Fitting a nanobody to a Bacillaceae peptidase

A phenylalanine sits in a loop of our target, with a leucine on one side and a lysine and an aspartate on the other, offering a binder a greasy ring right beside a pair of charges. The target is a Peptidase M15C domain-containing protein from Bacillaceae, and the sequence used here may be just one domain of it.

Target sequence: MAIKLQTLLNSADECMGSGMNPIVKETMLEVVKLAYEEGIMVRITLGHRSFSQQAQLYGHGRTDKSKPIVTYAKPGQSLYNYGLAVDFVIVGDDGRRAMWTDDKKWTRVAVIAKSLGFVWGGDFSLFKDIPHLEMTGGLSIRNLQQGWRPRLISRIRDQKEDGQ

Starting nanobody: QVQLQESGGGLVQAGGSLRLSCAASGRTDGRLTMAWFRQTPGKEREFVAAINRFFGSTLYADSVKGRLTISRGNAKNTVSLQMNVLKPDDTAVYYCAAFRIVGGLLYTYWGQGTQVTVSS

Predicted starting complex, target first:
Amino acid sequence: MAIKLQTLLNSADECMGSGMNPIVKETMLEVVKLAYEEGIMVRITLGHRSFSQQAQLYGHGRTDKSKPIVTYAKPGQSLYNYGLAVDFVIVGDDGRRAMWTDDKKWTRVAVIAKSLGFVWGGDFSLFKDIPHLEMTGGLSIRNLQQGWRPRLISRIRDQKEDGQ
Amino acid sequence: QVQLQESGGGLVQAGGSLRLSCAASGRTDGRLTMAWFRQTPGKEREFVAAINRFFGSTLYADSVKGRLTISRGNAKNTVSLQMNVLKPDDTAVYYCAAFRIVGGLLYTYWGQGTQVTVSS
């Protein structure tokens, strides 16, 4: 029995949270919708990560020696801290099992996402980050730490208006 | 948590062959990139080869190209390192490694290592 689109959209919205850049969240929900229309079920596994959550993760292998080091990004040094990155996963028709081996579906979702302005971690040259999507508006981490924020515009309505 | 277990090490004469295997267990998924490193006493671990499970692509250190081949093993969640035309300089402890990226975090897992000794 196939999962309903609205169920996927509701859980994606909840997972991304209120700390997301609103254009990034809106655009990712459209990716979920467009993928669904092609028979590809997408869940979101991470959206916004607060500065305090980043501090806790940075403490792994440093102040919490029971855990390994997992990041060199201090609070404010991760795109997730600014709501400019999300992780997705492709799931089966019932919405339960992650499907890591279906690279055609993963690539197809990435094409949809890139057409709406995302950069895909599967295109990174060294450590590819297959679930990762980001939209920075051309700003670096240094720019964000200095207080700059991207002026993102929705590409969703431009696509729909072309069908006049 | 991922656990890694190497096997296949041992003593071999120069010009011979060995096949190392590494099995991953625990929280394995399709995001793991698996790799081999090696270490001689007094030196840091040296990258040997990696295989990306999602794309199937491989990467090799220049020092081993043409002689060593990383591939998927016969069993689920295994990788192999076929080592041909072995030289005394290939003597080292060989470590299996796995890497996972989750939300921009890099999780690295190491096996305990297996000794390869190449006699002249």

All structures and binding outcomes here are computational estimates, and none has been measured. Each round makes one or more substitutions in the template, meaning the best design so far, and is judged against it. The substitutions fall in the nanobody's three binding loops, CDR1, CDR2 and CDR3.

Round 1 tries F55S/G103S. The binder's F55, in CDR2, rests against target W120, K128 and I130, while the backbone of G103, in CDR3, hydrogen-bonds to target R49 and D87. Computed binding goes down sharply. The model cannot place the variant reliably, so there are no new contacts to read. Trading a large ring for a small polar group may cost hydrophobic contact, but either serine could be responsible.

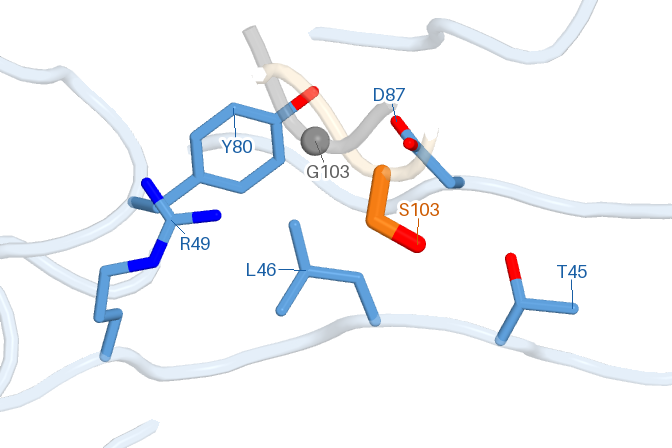
G103S near target T45, L46, R49, Y80 and D87, with the old side chain in gray, the new one in orange and target residues in blue. The close-ups each come from a single predicted structure, whose polar contacts are dashed; the text goes by what most predictions agree on, which may be fewer bonds.

Round 2 makes G103F/G104P/Y107T in CDR3. Next to G103 and its backbone bonds, G104 grazes target Y80 and D129, and Y107 leans on target V70. The result is a large drop in computed binding, with no dependable pose. Replacing adjacent glycines with a bulky residue and a rigid one may keep the loop from taking its bound shape.

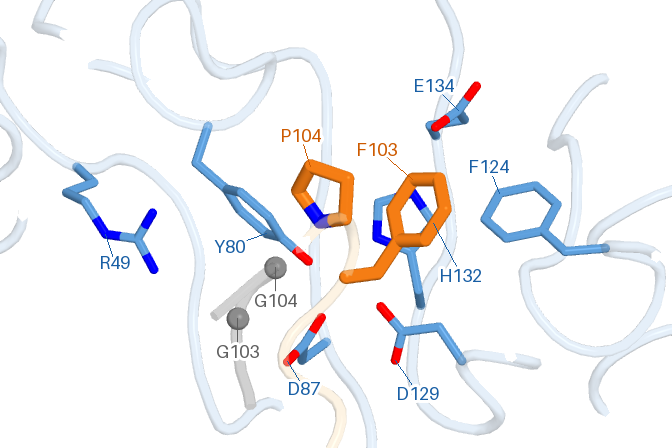
G103F/G104P, overlaid on the earlier design's pose, with target R49, Y80, D87 and D129.

Round 3 brings F54W/G103N/L106V. In CDR2, F54 touches target D103, W106 and I130. In CDR3, G103 and L106 bond through their backbones, the latter to the backbone of target V70. Computed binding goes up, and all three substitutions enter the template. W54 keeps target W106 and I130, reaches T101 and D102, and hydrogen-bonds to D102. N103 preserves the backbone bonds while adding contact with target T45 and L46 and a hydrogen bond to T45. V106 bonds as the leucine did. Both the larger ring and the new amide plausibly help, though this round cannot separate them.

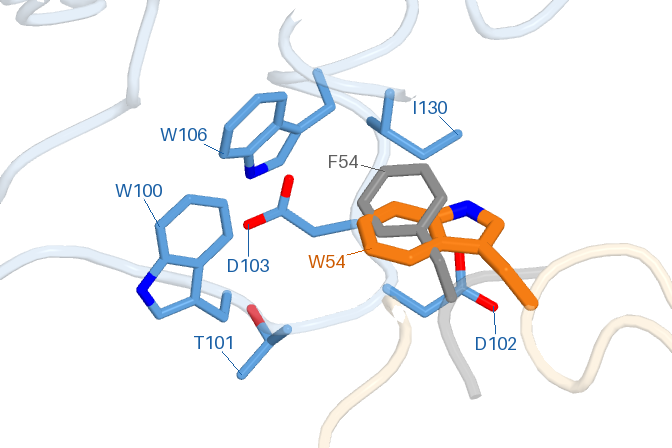
F54W among target W100, T101, D102, D103, W106 and I130.

In round 4 the substitutions are D29S/L105F/Y107K. D29, in CDR1, lies against target W100. L105, in CDR3, nestles among target L57, V70 and T71, with binder Y107 also on V70. Computed binding falls steeply, and no convincing complex emerges. Perhaps the largely nonpolar patch around target V70 takes poorly to a wider ring and a new charge.

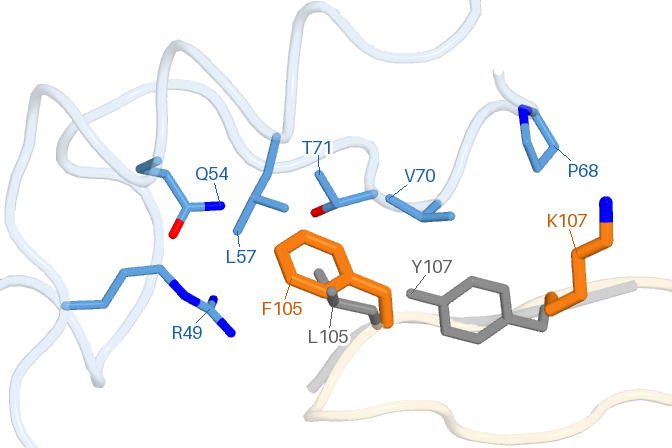
L105F/Y107K, superimposed on the earlier design's pose, near target L57, P68, V70 and T71.

Round 5 tests G30K alone, at a CDR1 glycine that only brushes target W100. This raises computed binding, and K30 is carried forward. The lysine forms a salt bridge with target D103, and binder F55 picks up contact with target G122. A long, positively charged side chain can reach an acidic group that glycine cannot, which is a likely source of the gain.

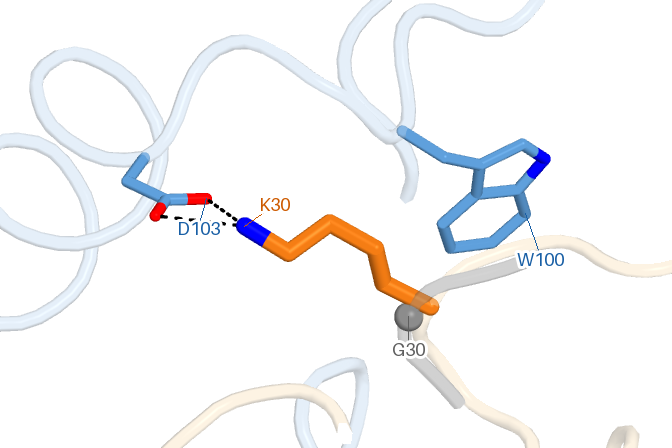
G30K beside target W100 and D103.

Round 6 combines D29W/T33D/L105R. The CDR1 residues D29 and T33 touch target W100 and F127 respectively, and L105 sits on target L57, V70 and T71. Computed binding goes down a long way, leaving the nanobody's placement uncertain. Putting charges against an aromatic ring and a greasy patch is probably costly, although the bulky tryptophan could also contribute.

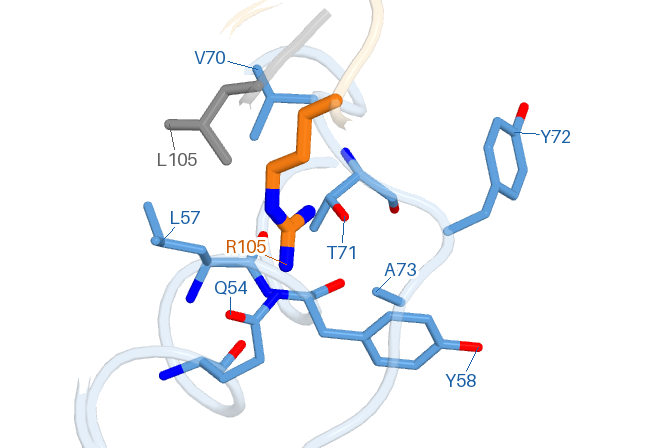
L105R, laid over the earlier design's pose, with target Q54, L57, Y58, V70 and T71.

Round 7 makes F55Y/V106I. F55 currently contacts target W120, G122, K128 and I130, and V106 pairs its backbone with that of target V70. There is a large loss of computed binding. Y55 retains only target K128, whereas I106 keeps the backbone bond and binder F99 gains contact with target F127. The lost packing points toward the tyrosine, whose hydroxyl may be hard to accommodate near target W120 and I130, but the isoleucine cannot be ruled out.

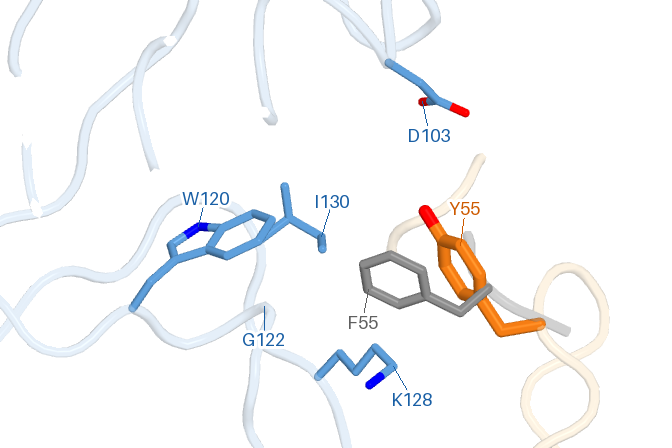
F55Y with target D103, W120, G122, K128 and I130.

Round 8 pairs S57W/V106T. S57, in CDR2, hardly reaches target K128, and V106 has its backbone bond to target V70. Computed binding rises, so the pair joins the template. W57 lies against target F127 and K128, and T106 keeps the backbone bond. Nearby, the binder's framework residue F47 meets target F127, and W54 gains target P131 and a hydrogen bond to the backbone of target W100, while F55 lets go of target G122 and K128. Fuller aromatic cover around F127 is an appealing explanation, though the threonine may share the credit.

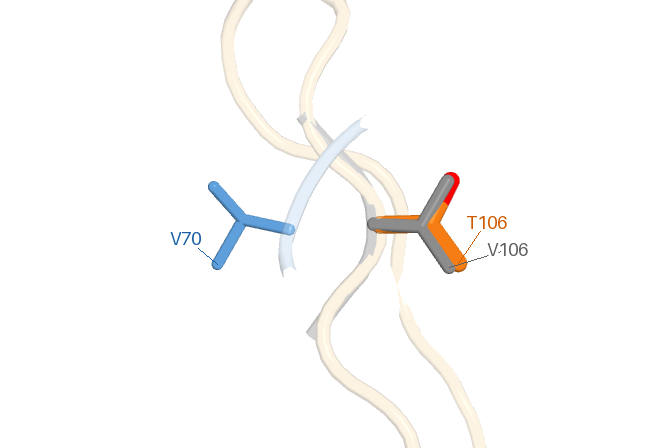
V106T next to target V70.

Round 9 introduces L59I/N103K. L59, in CDR2, touches target L126 and F127. N103 hydrogen-bonds to both the side chain and backbone of target T45, touches L46, and holds R49 and D87 through its own backbone. Computed binding goes down. I59 loses target F127, and K103 still rests on target T45 and L46 but gives up the hydrogen bonds to T45 and D87. A new bond from W54 to target D103 apparently does not make up for these losses.

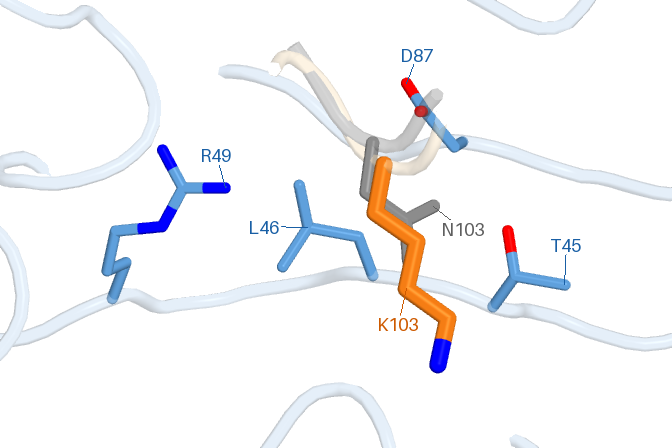
N103K with target T45, L46, R49 and D87.

Round 10 makes just L59H, replacing the leucine that spans target L126 and F127. The substitution lowers computed binding. Like isoleucine, histidine touches L126 alone, which suggests that leucine's shape and nonpolar surface suit the job of reaching both neighbours.

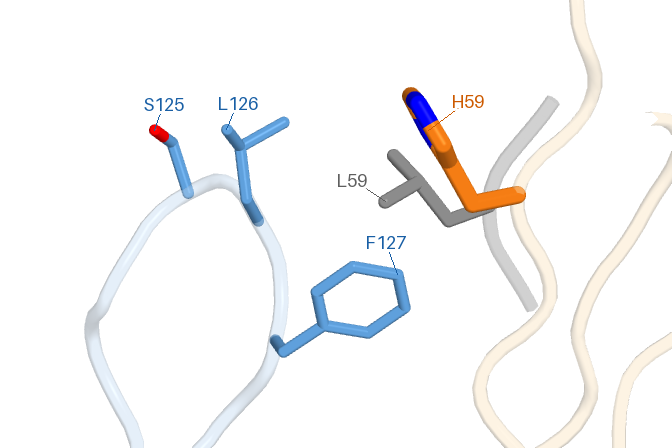
L59H alongside target S125, L126 and F127.

Round 11 turns to N103F/L105W, changing the asparagine bonded to target T45 and the leucine on target L57, V70 and T71. Computed binding drops heavily, and the predicted arrangement is too uncertain to interpret. Phenylalanine cannot make the amide's hydrogen bonds, and two large rings may crowd this part of the site.

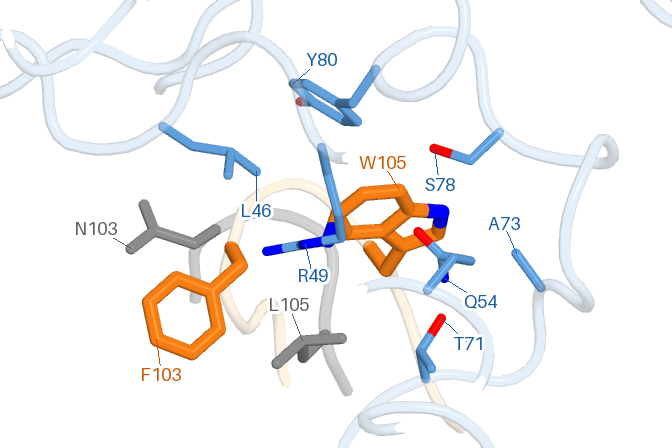
N103F/L105W amid target L46, R49, Q54, T71 and Y80.

Round 12 restores the original glycine with N103G, removing the side chain that engages target T45 and L46. Down goes computed binding, by a wide margin. The backbone bonds to target R49 and D87 survive, but the T45 and L46 contacts vanish, and W54 loses target P131. Since this substitution stands alone, it is good evidence that the asparagine side chain itself matters to the prediction.

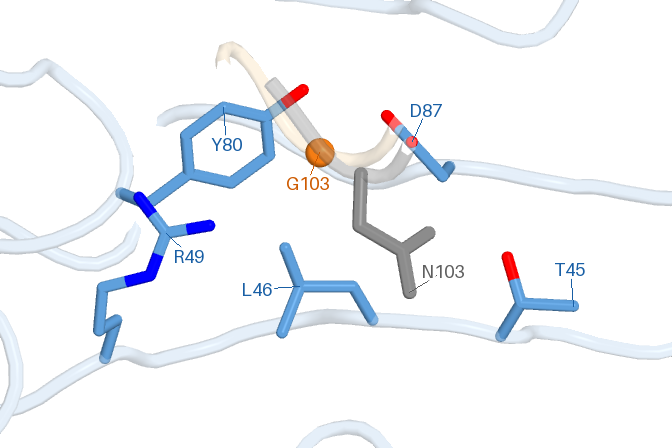
N103G with target T45, L46, R49, Y80 and D87.

Round 13 applies F55Y/L59Y/F99W. F55 now sits against target D103, W106, W120 and I130, L59 against target L126 and F127, and F99, in CDR3, against target F127. Computed binding is much lower. Y55 loses both target tryptophans and Y59 loses F127, although W99 stays on that ring. Binder F47 also parts from F127, and W54 loses target P131 and its bond to target W100. Enlarging three side chains together seems to unsettle their neighbours, and tyrosine at 55 again fails to hold target W120.

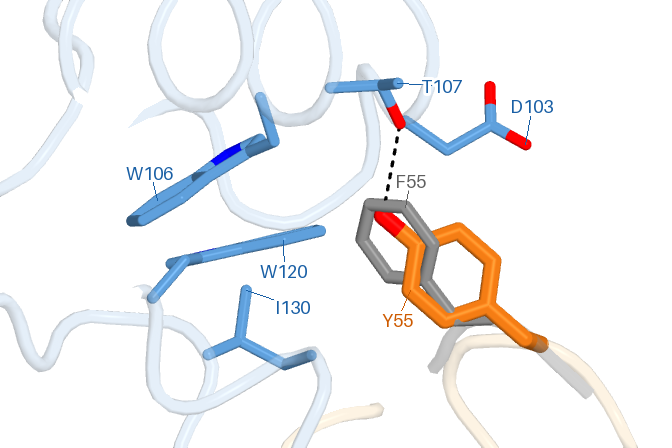
F55Y among target D103, W106, T107, W120 and I130.

Round 14 makes F99Y/I101L in CDR3, where F99 contacts target F127 and I101 contacts target D129. Computed binding declines. Both new residues keep those partners, so their own contacts do not explain the result. Binder W57 does slip off target F127, which hints at an indirect effect on packing around that ring.

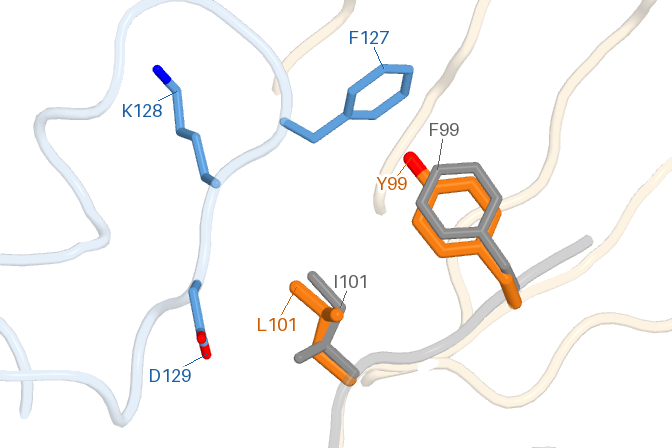
F99Y/I101L near target F127, K128 and D129.

Round 15 tries L59P/I101V/T106S. L59 covers target L126 and F127, I101 meets target D129, and T106 bonds to the backbone of target V70. A steep fall in computed binding follows. V101 and S106 keep their contacts, but P59 has no lasting contact with the target. F55 loses target W120 and N103 its bond to the backbone of target T45, while F47 gains target L126 and G104 a backbone bond to target D87. Proline is the likeliest culprit, since it removes leucine's reach and constrains the backbone.

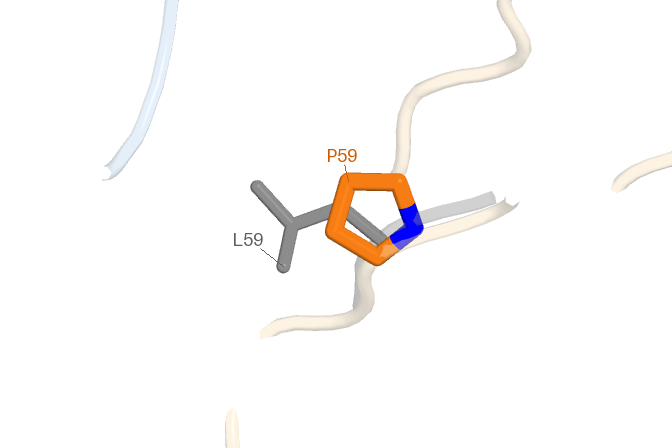
L59P, with the old binder laid onto the new pose and no target residue close enough to draw.

Round 16 is the single substitution F55K, at the ring lying on target D103, W106, W120 and I130. Computed binding goes down. The lysine merely skims target T107. Binder W54 picks up target D103 and W120 but leaves W100, and target F127 gains binder T33 while losing F47. This patch appears to prefer a nonpolar ring, with W54 perhaps partly covering for the missing one.

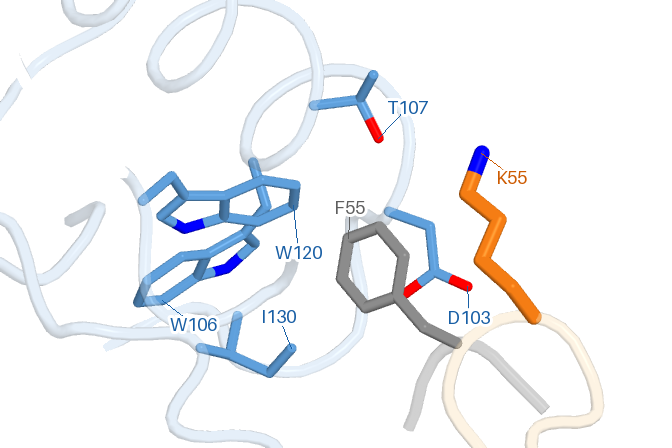
F55K with target D103, W106, T107, W120 and I130.

Round 17 tests L59M/I101K, replacing the leucine on target L126 and F127 and the isoleucine on target D129. Computed binding sinks far below the template's. M59 touches target S125 and L126 but misses F127, and K101 lies against target D129 with no salt bridge seen. W54 also loses target P131, and W57 loses target F127. The likely cost is poorer packing, with no charge pair to offset it.

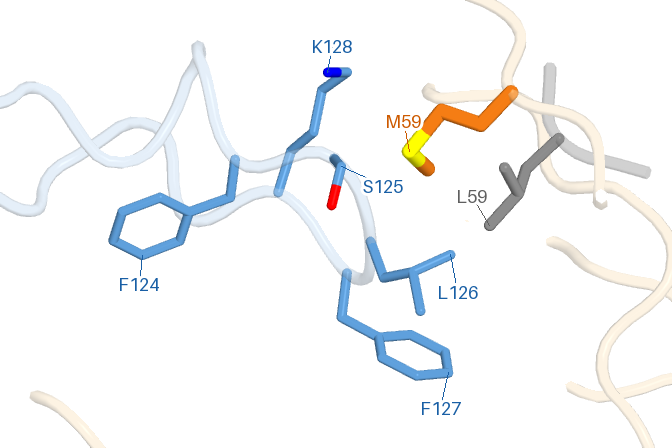
L59M beside target F124, S125, L126, F127 and K128.

The best design overall is the template from round 8, carrying G30K/F54W/S57W/G103N/L106T relative to the start. Its computed binding is far above the starting nanobody's, and its interface is predicted with confidence.

Final nanobody: QVQLQESGGGLVQAGGSLRLSCAASGRTDKRLTMAWFRQTPGKEREFVAAINRWFGWTLYADSVKGRLTISRGNAKNTVSLQMNVLKPDDTAVYYCAAFRIVNGLTYTYWGQGTQVTVSS

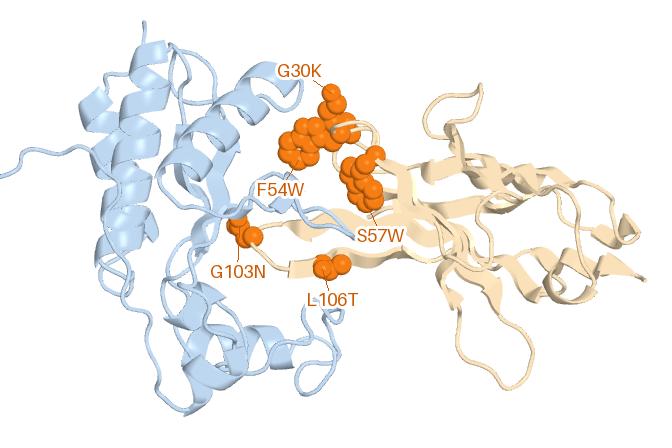
The whole final complex, with the target in pale blue, the binder in pale orange and the side chains that differ from the start as orange spheres.

The predictions favor a binder that surrounds target F127 with nonpolar side chains, here F47, W57, L59 and F99. Leucine is preferred at 59, where every replacement loses F127, although only histidine is tested alone. The neighbouring surface, formed by target W100, W106, W120, I130 and P131, suits binder W54 and F55. Designs with serine, tyrosine or lysine at 55 all have lower computed binding. In CDR1, R31 rests on target W100, and lysine is favored over glycine at 30. Its salt bridge may not be a fixed feature, since the final model shows K30 against target T101 instead.

In CDR3, the predictions favor asparagine at 103, with its amide on target T45 and its backbone on target R49 and D87. The best design also keeps I101 against target D129, and L105 and Y107 around target V70, though the evidence for these comes from combined substitutions. Binder position 106 makes its backbone bond with several different side chains. The changes to be wary of are added bulk or charge at binder positions 103 and 105, proline at 59 or 104, and even conservative swaps that loosen the packing around target F127.